Q: The target is a MobA-like NTP transferase domain-containing protein from Spirochaetota: MMIQTVLLAAGSSSRMGEVKPLLPYQGESLVIHALKAALQASFRVVVVTGFYAERIEEVLKPYRETYAGHLSIIRNPHPEAGQFSSTLCGVRALDPDQTFAITMADLPLVTAGHYTRLVQALAGYEAVRPFCNQVPGHPVLCAAALRPIVLGLPDTATMRELLAGRKVCNLEDDDPAWTTDIDTPEAYQRLIRFSQSTDRPSHPC

The starting nanobody, numbered sequentially like the target, is: QLQLVESGGGLVQAGGSMRLSCAASRNIVGLLMGWHRQAPGKQRELVAKIRESMTYYADSVKGRFTISRDNTKNTVYLQMNSLKVEDTAVYYCAAIDFLEFKSYWGQGTQVTVSS

A: The structures and binding effects here, however plausible, are computed rather than measured.

Q: Would you expect F to L at position 101, in CDR3, to loosen the binder's hold?

A: No, the predicted hold is about the same. F101 lies against the target's helical residues K36, L39, Q40 and Y67, and its backbone hydrogen-bonds to Y67. Leucine keeps only K36, suggesting that phenylalanine's broad coverage is dispensable. The starting design remains the template, the best design so far.

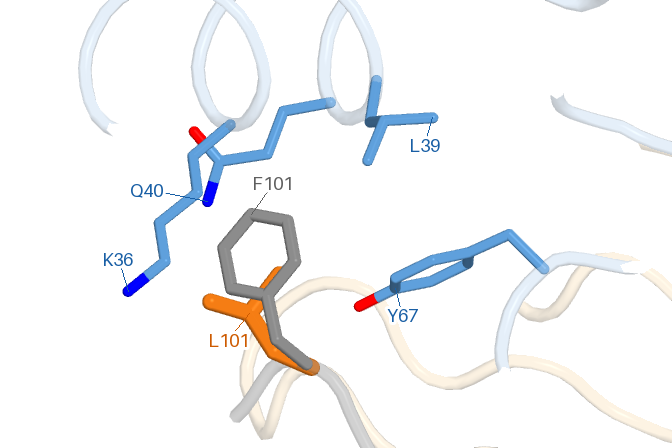
F to L at position 101, old side chain gray and new orange, with target K36, L39, Q40 and Y67 in blue. Here and below, any dashes link polar atoms that lie close in one sampled model; some don't hold up in repeat predictions, and the text doesn't count them.

Q: Would Y to F at position 56, in CDR2, outcompete the template?

A: Plausibly not; they are modelled as evenly matched, so the template stays. Either ring rests on target F43, and the hydroxyl seems to add little here.

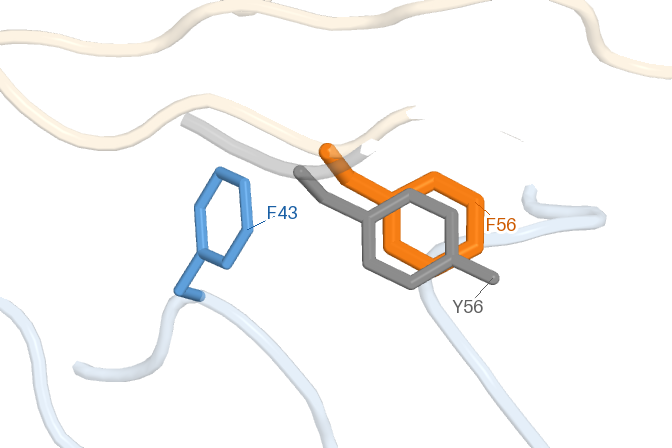
Y to F at position 56, beside target F43.

Q: With L to Q at position 99, in CDR3, does the binder become less sticky?

A: No, it is predicted to become stickier, and the swap is kept. Leucine only grazes target Q40, and glutamine has no consistent partner at this step, so the contacts don't explain the gain.

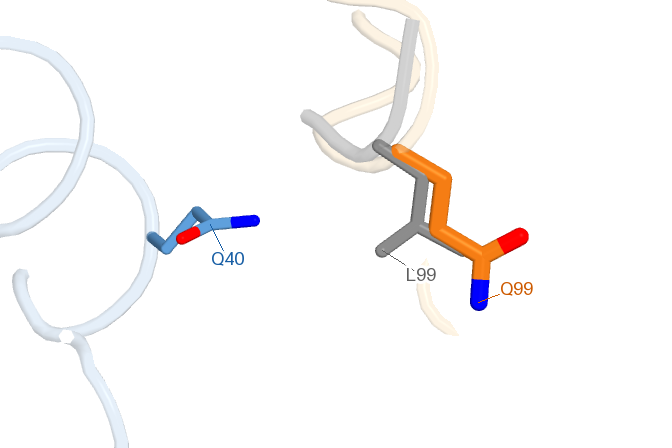
L to Q at position 99, near target Q40.

Q: Would you expect I to F at position 96, in CDR3, to loosen the hold?

A: Yes, the predicted hold loosens greatly. I96 sits against target Y67, whereas phenylalanine leaves the binder without a reliable placement. The larger ring may not fit, though there are no trustworthy new contacts to judge by. Isoleucine stays.

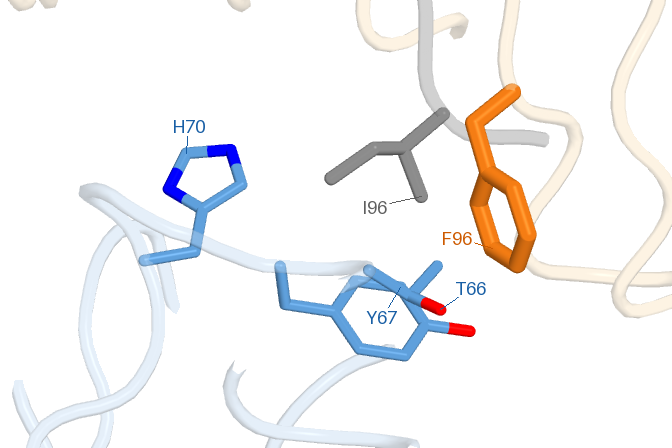
I to F at position 96, with target T66, Y67 and H70.

Q: Would F to L at position 98, in CDR3, beat the template to the target?

A: Probably not; the predictions are about level, and the template stands. F98 touches target L39, Q40, Y67 and H70. Leucine retains L39, Y67 and the hydrogen bond from its own backbone to Q40, so an aromatic ring appears unnecessary.

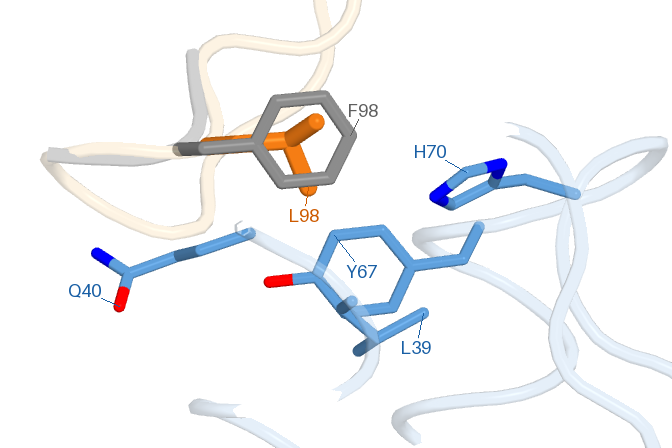
F to L at position 98, with target L39, Q40, Y67 and H70.

Q: Does F to H at position 101 make the binder less sticky?

A: No, it is computed to be stickier, and H101 joins the template. Histidine keeps target K36 and Y67, gives up Q40, and hydrogen-bonds to Y67 where phenylalanine did so through its backbone. A ring that can both pack and bond may suit this spot, even though binder F98 loses its backbone bond to Q40.

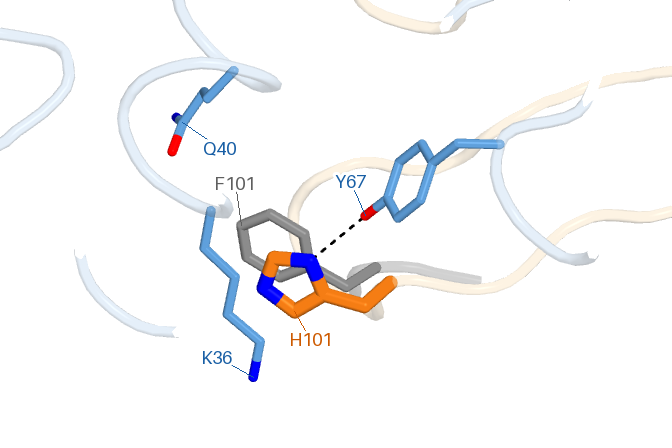
F to H at position 101, with target K36, Q40 and Y67.

Q: Should R to H at position 51, in CDR2, loosen the hold?

A: Yes, sharply in the prediction, so arginine stays. R51 lies against target M2 and F43 and hydrogen-bonds to the backbone of L39, Q40 and S42. Histidine touches only Q40, and the binder shifts, making new contacts with target M2 and H70 but losing its grip on G69. Histidine is plausibly too short, and too seldom charged, for this site.

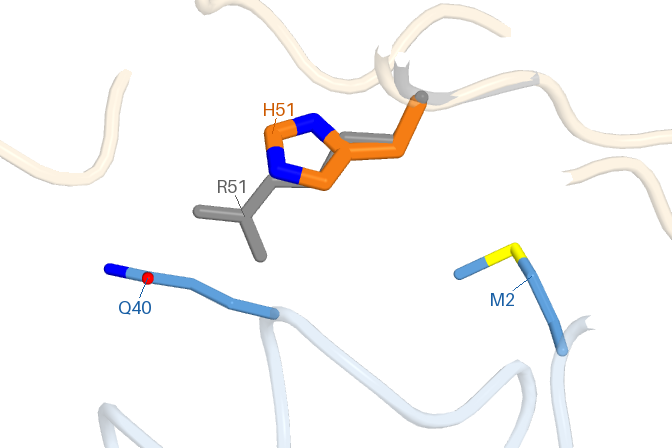
R to H at position 51, the old binder overlaid on the new pose, with target M2 and Q40.

Q: Would F to T at position 98 outcompete the template?

A: Yes, it is predicted to, and T98 is carried forward. Threonine keeps target Q40 and Y67 while releasing L39 and H70, and binder H101 now reaches target Y63. A small, branched side chain may let CDR3 settle better against the helices.

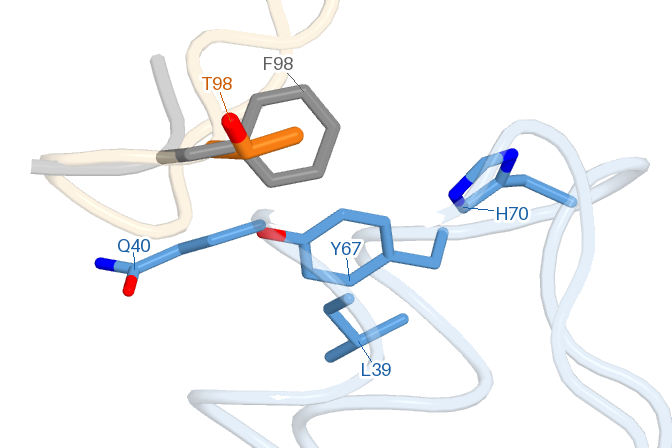
F to T at position 98, with target L39, Q40, Y67 and H70.

Q: With L to E at position 32, in CDR1, is the binder less sticky?

A: Yes, it is expected to be far less sticky, and the swap is dropped. Glutamate preserves leucine's contact with target H70 and even adds a hydrogen bond to it, while binder E52 loses target M2. The cost of partly burying a charge may outweigh the new bond.

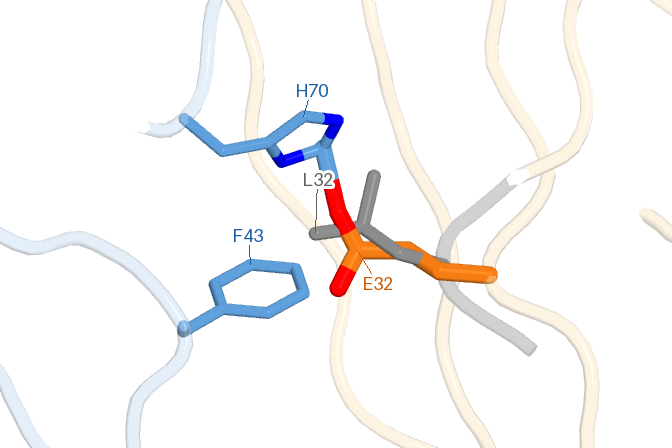
L to E at position 32, with target F43 and H70.

Q: Would you expect Y to L at position 56 to loosen the hold?

A: Yes, the modelled hold loosens, so tyrosine remains. In this template Y56 touches target F43 and D95; leucine reaches only F43. Binder R51 also loses its bonds to target L39 and S42, and binder E52 leaves target M2. Since phenylalanine is tolerated earlier, a flat ring may help seat CDR2.

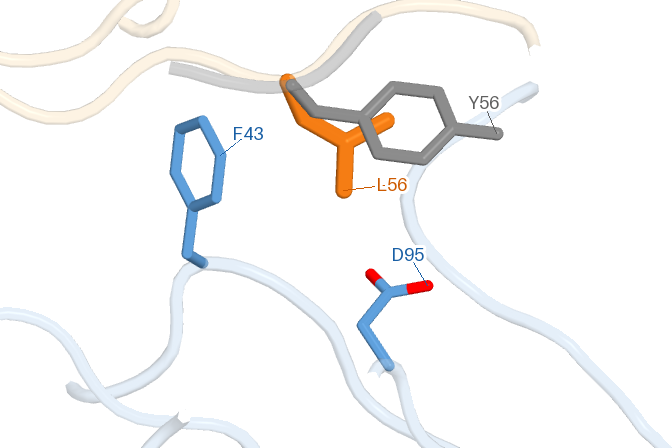
Y to L at position 56, with target F43 and D95.

Q: Would T to N at position 98 win out over the template?

A: No, it is predicted to lose, so threonine stays. Asparagine keeps target Q40 and Y67 and adds a hydrogen bond to the backbone of L39. Meanwhile binder R51 loses its bonds to target L39 and S42, and binder E52 loses target M2. The new bond may come at the price of a poorer fit nearby.

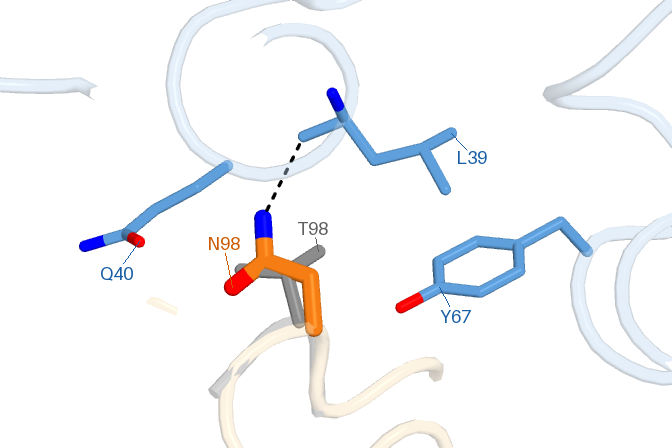
T to N at position 98, with target L39, Q40 and Y67.

Q: Does E to Y at position 52, in CDR2, reduce stickiness?

A: No, predicted stickiness is about equal, and the template is unchanged. Both side chains lean on target M2, which suggests little preference between an acid and an aromatic ring.

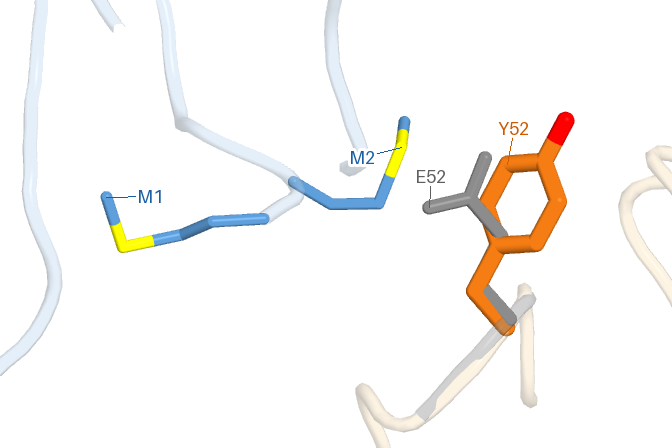
E to Y at position 52, with target M1 and M2.

Q: Would L to N at position 32 loosen the hold?

A: Yes, the computed hold is much looser, so leucine stays. Asparagine trades the contact with target H70 for a hydrogen bond to the backbone of L39. The binder shifts, and its K49 bonds to target S42 instead of F43 and G69. With both glutamate and neutral asparagine faring badly, this position seems to need a nonpolar side chain.

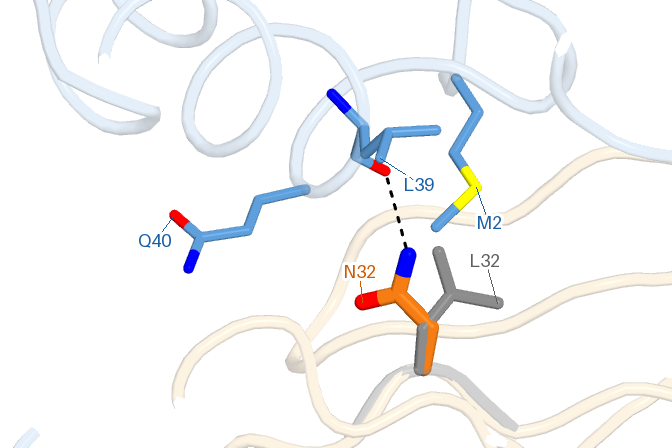
L to N at position 32, the old binder overlaid on the new pose, with target M2, L39 and Q40.

Q: Would I to V at position 50, in CDR2, outcompete the template?

A: Plausibly not; they look evenly matched in the predictions, and isoleucine remains. Both merely brush target F43, so trimming one carbon probably changes little.

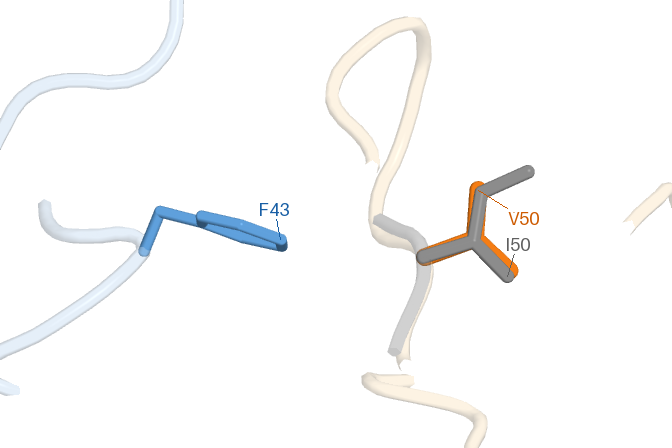
I to V at position 50, near target F43.

Q: With K to D at position 49, in CDR2, does the binder become less sticky?

A: Yes, far less by prediction, so lysine is retained. K49 rests on target F43 and hydrogen-bonds to the backbone of F43 and G69. Aspartate instead touches and bonds to target H70, while binder R51 and E52 also lose contacts. A short acid cannot donate hydrogen bonds to backbone carbonyls as lysine can, which likely contributes.

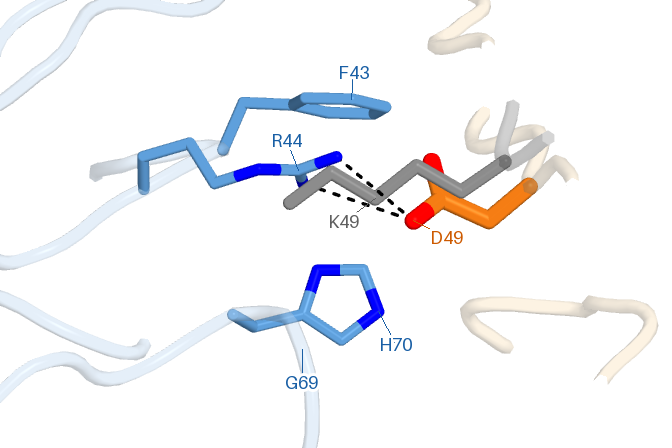
K to D at position 49, with target F43, R44, G69 and H70.

Q: Would you expect R to K at position 51 to loosen the hold?

A: No, the predicted hold is essentially unchanged, and the template keeps arginine. Lysine still lies against target M2 and F43, but lacks arginine's bonds to the target backbone, and binder E52 loses M2. Set beside histidine, this suggests that length and positive charge matter more than those particular bonds, whose loss alone may not explain the earlier setbacks.

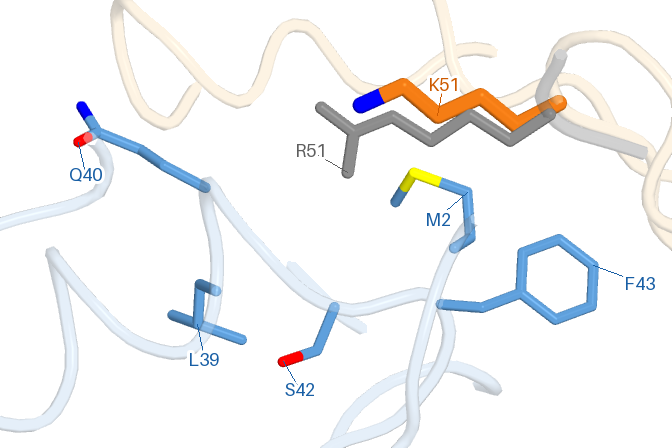
R to K at position 51, with target M2, L39, Q40, S42 and F43.

Q: Which design comes out best overall?

A: The one combining L to Q at position 99, F to H at position 101 and F to T at position 98. It is predicted to bind far better than the start, with a confidently modelled interface: QLQLVESGGGLVQAGGSMRLSCAASRNIVGLLMGWHRQAPGKQRELVAKIRESMTYYADSVKGRFTISRDNTKNTVYLQMNSLKVEDTAVYYCAAIDTQEHKSYWGQGTQVTVSS

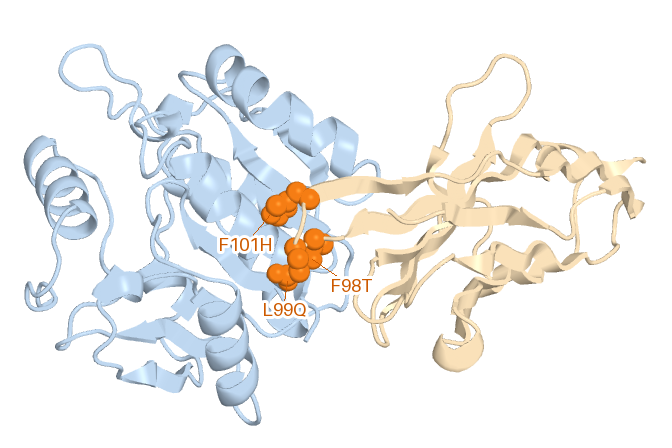
The final complex, target pale blue and binder pale orange, with side chains that differ from the start as orange spheres.

Q: What does this target want from a binder?

A: Against the target's loops, the predictions favor long, positive side chains at binder positions 49 and 51, near F43 and the surrounding backbone. They also favor an aromatic ring at 56 on target F43, and nonpolar leucine at 32 on target H70. Binder positions 50 and 52 tolerate the swaps tried.

Against the helices, they favor a compact CDR3 around target Y67: isoleucine at 96, threonine at 98 and a hydrogen-bonding histidine at 101. Glutamine is preferred at 99, and in the final model it bonds to target Q40.

They argue against a bulky ring at 96, polar side chains at 32, an acid at 49, histidine at 51, leucine at 56 and asparagine at 98. Several of these make a new hydrogen bond and still fare worse, so the predictions favor preserving the surrounding fit over adding a bond.